# Reading a nanobody interface on a bacterial thymidylate synthase

An aspartate stood out on one helix of the target, placing a negative charge about a turn away from a proline and a phenylalanine. The target was a bacterial protein annotated as thymidylate synthase, possibly a single domain of it, and the binder was a 118-residue nanobody.

Target sequence: MIELTTKIVQTPEILAASVDDETMAMDLESNNYYGMGRVGSHIWELLEQPLTIVELCSTLQKKFEVDSETCQRDVLPFVQQLVDEKLVRIVKA

Starting nanobody: EVQLVESGGGLVQPGGSLTLSCAASGSITAFEEMAWYRQAPGKKRELVAGIVEAGMTEYADSVKGRFTISRDNAKNSVYLQMNSLRAEDTAVYYCAVESLISRNVWHWGQGTLVTVSS

The predicted pose of the binder on its target:
């Protein structure tokens, strides 16, 4: 399970396209498709570079009405799902 | 499959209030995001408000301060309290829910019509 300070980044091999604040991603190894709504798409786009949950939430709070604790409670499970599905990966260092 | 049932639409005078409700049922019972969209005749569908499981919310600028989104996770339901309604709020309102695991982008309801008119 990832922690608030774990750095995460998009898996390079995932093909993704965004339309109207929604994202469709495809895992070429499994041929699975994943849809992301508005919130998920923002998180996905931010993860083009390695970020922690804390850093993600700092950026998200500029757009969404949320305190840090609530943001972390919403974002952490979503990012954990992305890690479990191998759409993003953990970065060491 | 996920099925969504919206309710609460109708005719209301300018300045009035309505509460929209949407209940989600089916094989997926946990959703990361629930939202309300609307589409007026001749216009593209637009986001009105969204709410994430623990309470993170977002609103279209045109409804901030007038509309409030909320959700009841035990009932898989999302609500939109609409106050100070204006003629330009007239549209079909759609409930939408999203789960990453479903492998679908969004699940949509059939829509409920809100008409704001004298």
């Amino acid at each position: 399970m990832i922690e608030l300070t774990t750095k995460i980044v998009q898996t390079p091999e995932i093909l993704a396209a965004s339309v109207d604040d929604e994202t469709m991603a495809m895992d070429l190894e499994s041929n699975n498709y994943y849809g992301m709504g508005r919130v998920g798409s923002h998180i996905w786009e931010l993860l083009e570079q390695p970020l922690t949950i804390v850093e993600l939430c700092s950026t998200l709070q500029k757009k969404f009405e949320v305190d840090s604790e609530t943001c972390q409670r919403d974002v952490l499970p979503f990012v954990q799902q992305l890690v479990d599905e191998k759409l993003v990966r953990i970065v060491k260092a | 499959e996920v099925q969504l049932v919206e309710s609460g639409g109708g005719l209301v005078q300018p300045g009035g209030s309505l509460t929209l409700s949407c209940a989600a049922s089916g094989s997926i019972t946990a959703f990361e995001e629930m939202a309300w969209y609307r589409q007026a005749p001749g216009k593209k569908r637009e986001l009105v408000a969204g709410i994430v499981e623990a309470g993170m919310t977002e609103y279209a600028d045109s409804v901030k301060g007038r509309f409030t989104i909320s959700r009841d996770n035990a009932k898989n339901s999302v609500y939109l309290q609409m106050n100070s309604l204006r003629a330009e709020d007239t549209a079909v309102y759609y409930c939408a829910v999203e789960s990453l695991i479903s492998r679908n982008v969004w699940h949509w309801g059939q829509g409920t019509l809100v008409t704001v008119s004298s």

Residues were numbered sequentially along each chain, without an antibody numbering scheme. Every structure was generated by a model, and every effect on binding was predicted from those structures rather than measured. Each candidate carried one substitution and was compared with the running best from which it was made.

## CDR1 and the edge of a target strand

The first candidate carried F31L, in CDR1. The starting nanobody could not be placed reliably on the target, so its phenylalanine had no contacts that could be trusted. The substitution was predicted to stabilize the complex, and this candidate became the running best. L31 rested against target P77 and F78, a nonpolar patch that may have had too little room for an aromatic ring.

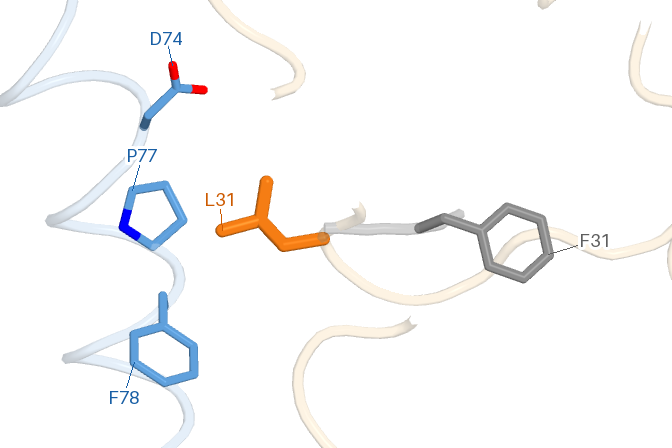
F31L beside target D74, P77 and F78, with the old side chain in gray, the new one in orange and target residues in blue. In every panel, a dashed line is a polar contact in that particular model; the text goes by what most predictions agree on, which may be fewer bonds.

In CDR3, S99G removed a serine that only grazed target G37, just past a strand. Predicted stability stayed about the same, and the serine was retained. The glycine formed a main-chain hydrogen bond with G37, and binder R103 came against target Y34. These added contacts brought no evident benefit, perhaps because a more flexible loop cost more to order.

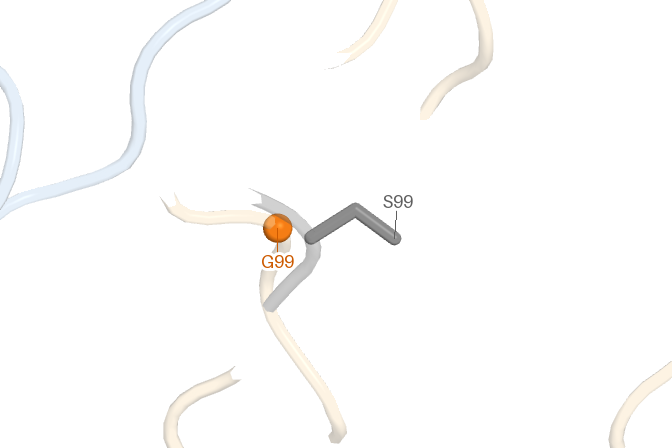
S99G, with no target residue near enough to be drawn.

## The helix bearing target D74

A54G removed the methyl group of a CDR2 alanine that touched target R73 and D74 and hydrogen-bonded to D74 through its backbone. This change was predicted to destabilize the complex and was set aside. The candidate had no dependable binding pose. Plausibly the methyl had both supplied packing and steadied the shape of the loop.

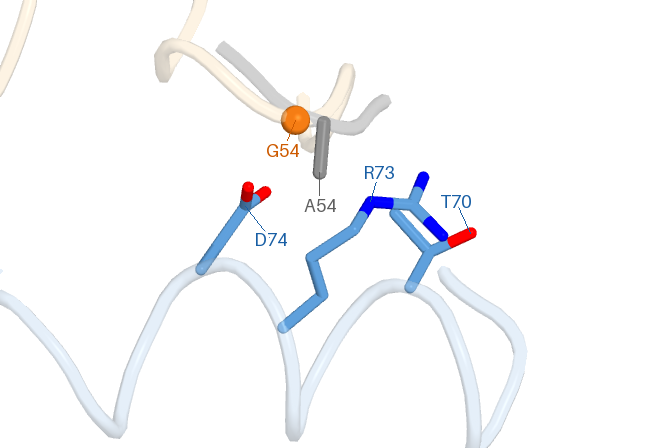
A54G near target T70, R73 and D74.

Next door, G55R put an arginine in place of a glycine whose backbone also bonded to target D74. A large destabilization was predicted, so G55 stayed. With no reliable placement, there were no new contacts to read. A positive charge might have seemed suited to this acidic surface, but the loop probably lacked room for the side chain or needed backbone angles that glycine adopts most easily.

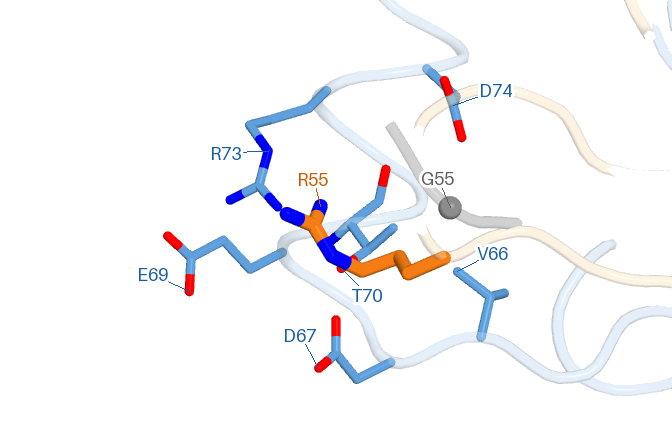
G55R laid onto the earlier design's pose, among target V66, D67, E69, T70, R73 and D74.

L31N exchanged the CDR1 leucine lying on target P77 and F78 for a polar residue of similar size. The complex was predicted to be about as stable as before, and leucine remained in the running best. N31 kept the contact with P77, lost F78 and hydrogen-bonded to target Q81. A polar bond at the rim of the patch apparently made up for the lost nonpolar packing.

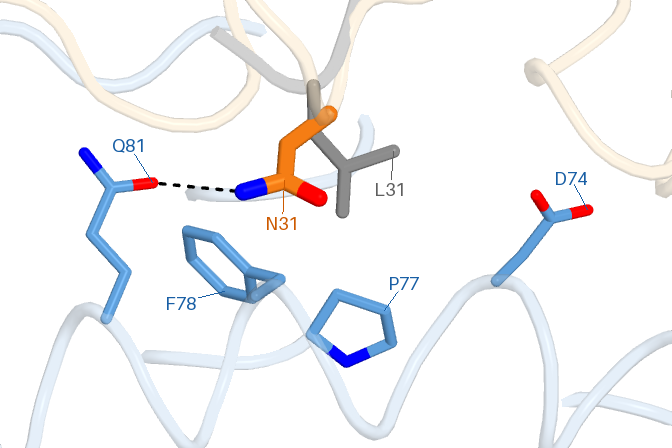
L31N with target D74, P77, F78 and Q81.

V52L lengthened by one carbon a CDR2 side chain that leaned on target D74. It was predicted to stabilize the complex greatly and was carried forward with F31L. L52 still touched D74, while new packing appeared elsewhere: binder A30 on target P77, binder M56 on target C71, and binder E98 on target R38. The leucine may have filled its space more snugly and so helped all three loops settle onto the target.

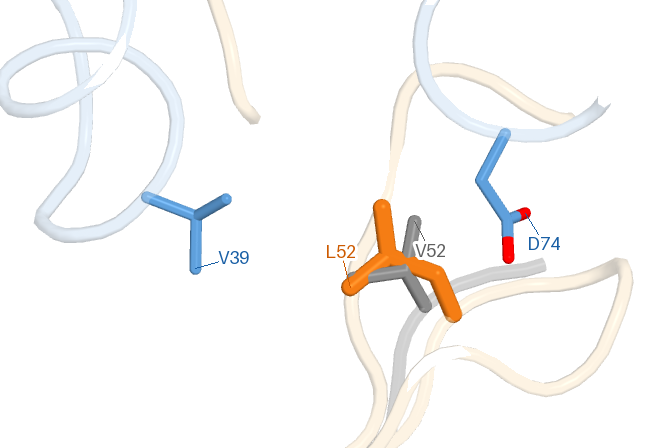
V52L beside target V39 and D74.

A54W placed the largest side chain where alanine now touched target R73 and still made its backbone bond to D74. The prediction was a less stable complex, and alanine was kept. W54 preserved both interactions and added packing against D74, so the contacts alone did not explain the result. A bulky ring may have been awkward to accommodate against these charged residues.

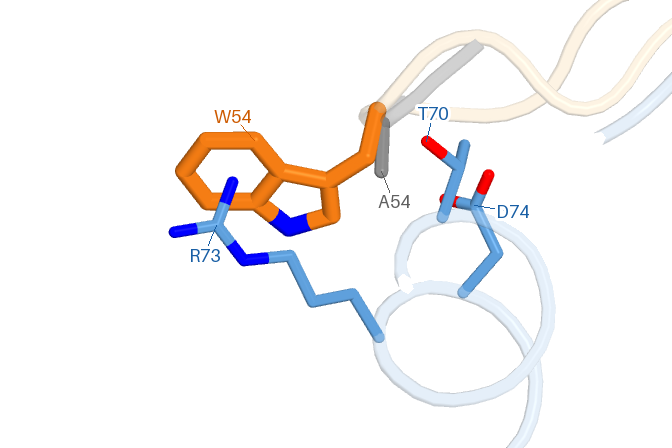
A54W near target T70, R73 and D74.

## CDR2 between the target's loop and helix

T57S removed a methyl group from a threonine that paired main chain to main chain with target E65 and also bonded to that residue's backbone through its hydroxyl. No appreciable change in stability was predicted, leaving the running best as it was. Serine kept both kinds of bond, although binder A54 lost its contact with target R73. The methyl appeared dispensable while the backbone and hydroxyl stayed in place.

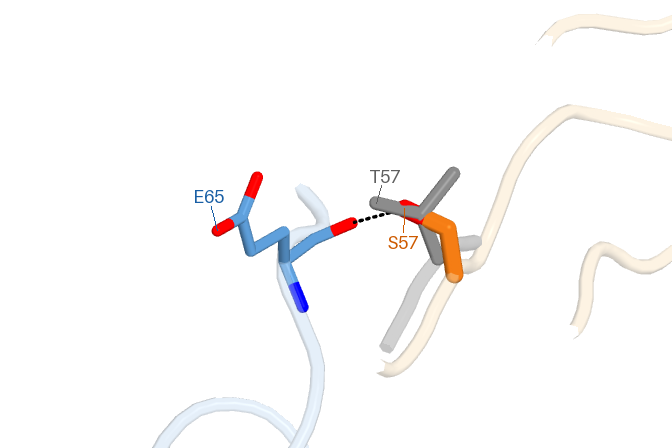
T57S next to target E65.

G55L introduced an uncharged, branched side chain at the glycine whose backbone bonded to target D74. The substitution was predicted to destabilize the complex severely and was dropped. No trustworthy pose emerged. Because leucine fared like arginine, crowding or backbone strain was a likelier cause than charge.

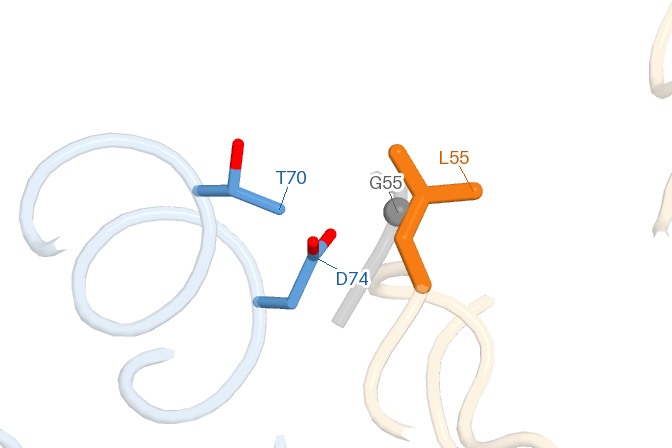
G55L with target T70 and D74.

With L52K, a lysine replaced the leucine resting on target D74. The modelled complex was strongly destabilized, and leucine stayed. The nanobody could no longer be positioned with confidence, so there was no evidence of a salt bridge to the aspartate. One possible reason was that D74 already had backbone partners in CDR2, leaving little to repay the cost of stripping water from a lysine.

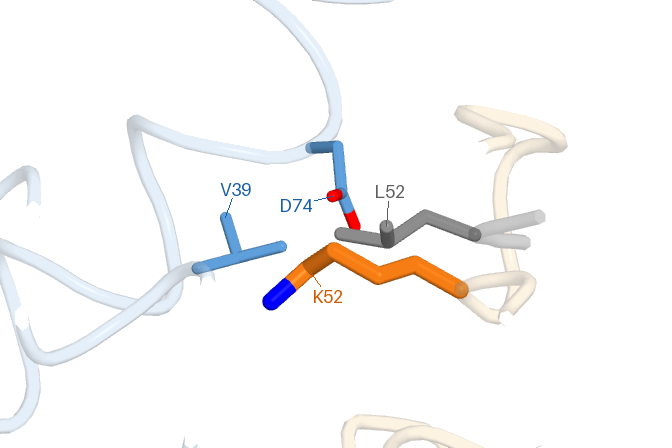
L52K beside target V39 and D74.

## The surface around target V39 and F78

L100Y altered a CDR3 leucine that lay against target G40 and F78 and shared a main-chain hydrogen bond with target G37. This candidate was predicted to be far less stable in complex and was not retained. Y100 still touched F78 but lost both G40 and the bond to G37.

The effects spread along the interface. Binder A30 left target P77, binder L31 left target F78, and binder E98 lost its bond to the backbone of target R38. New packing of binder M56 on target L60 and binder I101 on target L87 did not compensate. The ring probably failed to fit the leucine's niche and displaced the surrounding loops.

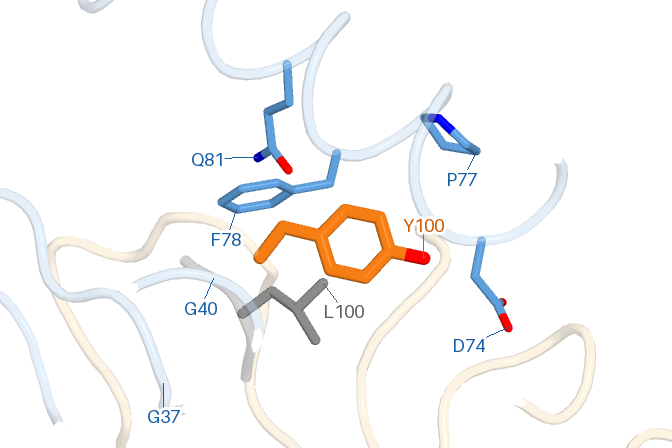
L100Y among target G37, G40, D74, P77, F78 and Q81.

Back in CDR2, G55Y put an aromatic ring on the glycine that bonded to target D74. It was predicted to destabilize the complex heavily, and the running best was unchanged. As with arginine and leucine, no credible pose was obtained. The same response to such different side chains suggested a need for glycine itself.

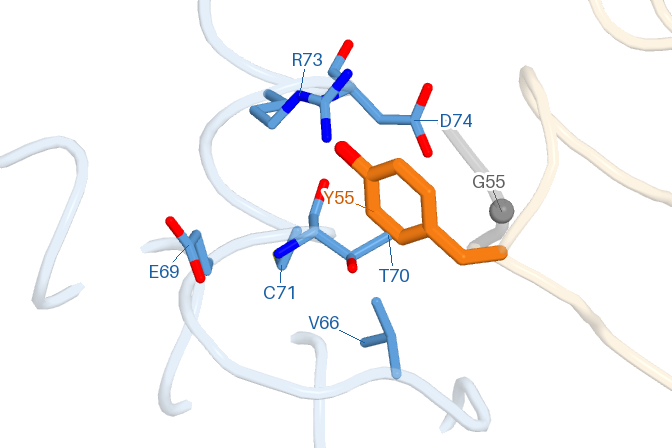
G55Y laid onto the earlier design's pose, among target V66, E69, T70, C71, R73 and D74.

L52Y swapped the leucine in contact with target D74 for tyrosine. Predicted stability fell sharply, so L52 was again kept. The pose was too uncertain to assign contacts. Taken with valine and lysine, the result pointed to a space suited to a medium aliphatic side chain, which a long, rigid ring would overfill.

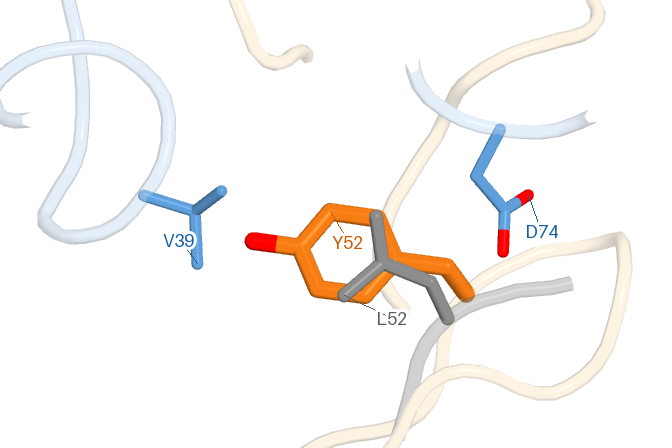
L52Y beside target V39 and D74.

## CDR3 along the strand and CDR2 on the helix

S102G removed the side chain of a CDR3 serine whose main chain hydrogen-bonded to that of target G35. A large stabilization of the complex was predicted, and the candidate became the running best. G102 kept the same bond, and binder V105 gained packing on target M36. Glycine may have let the loop lie more comfortably along the strand, though the small change in contacts did not fully account for so large an effect.

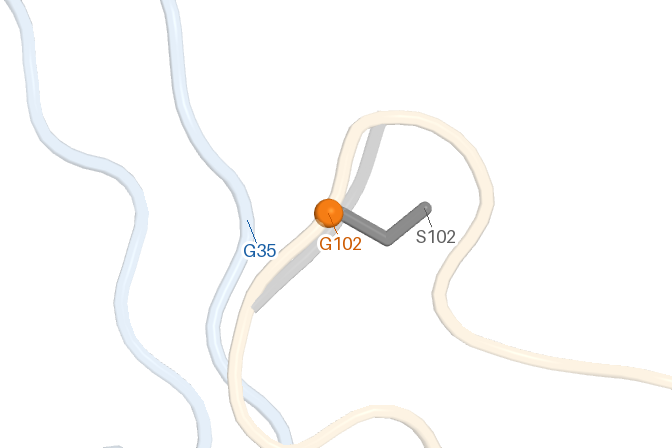
S102G next to target G35.

Further along CDR3, V105Y replaced the valine that now sat on target G35 and M36. The substitution was predicted to destabilize the complex, and valine was retained. Y105 still touched G35 and formed a hydrogen bond to target E22, but it lost M36. The new polar bond was presumably worth less than the compact nonpolar fit it displaced.

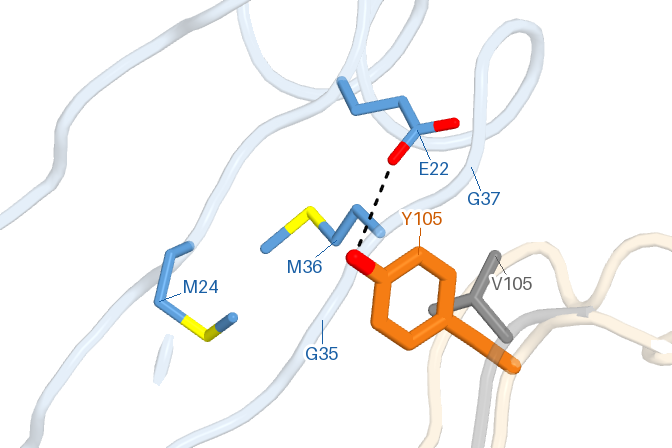
V105Y with target E22, M24, G35, M36 and G37.

G55K brought a flexible, positively charged side chain to the CDR2 glycine bonded to target D74. The predicted destabilization was large, and the substitution was discarded. Once more the nanobody had no reliable placement, consistent with a position that lacked either the room or the backbone geometry for the side chains tried.

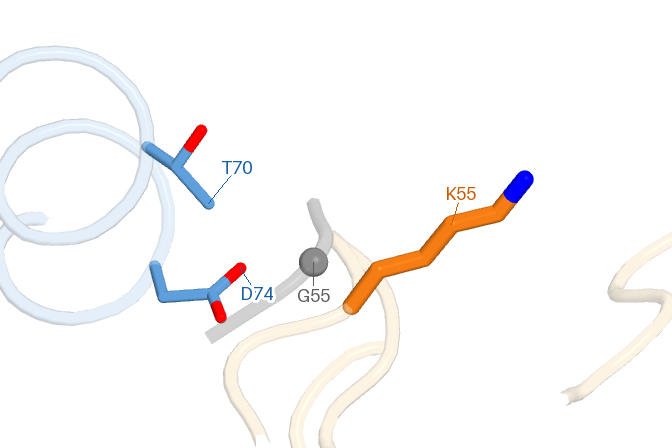
G55K with target T70 and D74.

## The whole interface

The best design overall combined F31L, V52L and S102G. Together they were predicted to stabilize the complex greatly relative to the start, and the interface was modelled with confidence.

Final nanobody: EVQLVESGGGLVQPGGSLTLSCAASGSITALEEMAWYRQAPGKKRELVAGILEAGMTEYADSVKGRFTISRDNAKNSVYLQMNSLRAEDTAVYYCAVESLIGRNVWHWGQGTLVTVSS

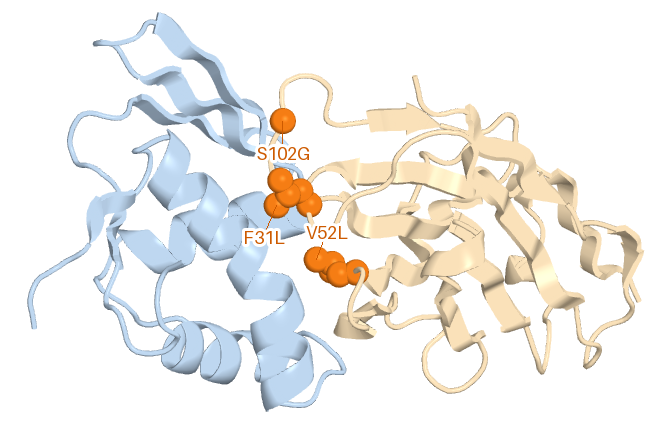
The whole final complex, with the target in pale blue, the binder in pale orange and the side chains that differ from the start as orange spheres.

The predictions favored a binder that held target D74 with the backbone of CDR2, from E53 through M56. That arrangement did best with leucine at 52, alanine at 54 and glycine at 55. Beside it, binder M56 nestled against target F64, V66 and C71, while either threonine or serine at 57 bonded to the backbone of target E65.

The target's P77 and F78 patch favored a medium-sized residue at binder position 31, leucine or asparagine, and F78 also met binder L100 and I101. Along target G35 to G37, the predictions favored main-chain pairing with CDR3, with glycine at 102 and compact valine at 105. Target R38 formed salt bridges with binder E33, E58 and E98, which suggested a use for acidic side chains there, although no candidate tested them.

The choices to avoid were replacing the binder's G55, putting lysine or tyrosine at 52, shrinking 54 to glycine, and placing aromatic rings at 31, 54, 100 or 105. On this surface, the predictions favored loops that brought their backbones close to the target, with small or medium side chains filling the gaps.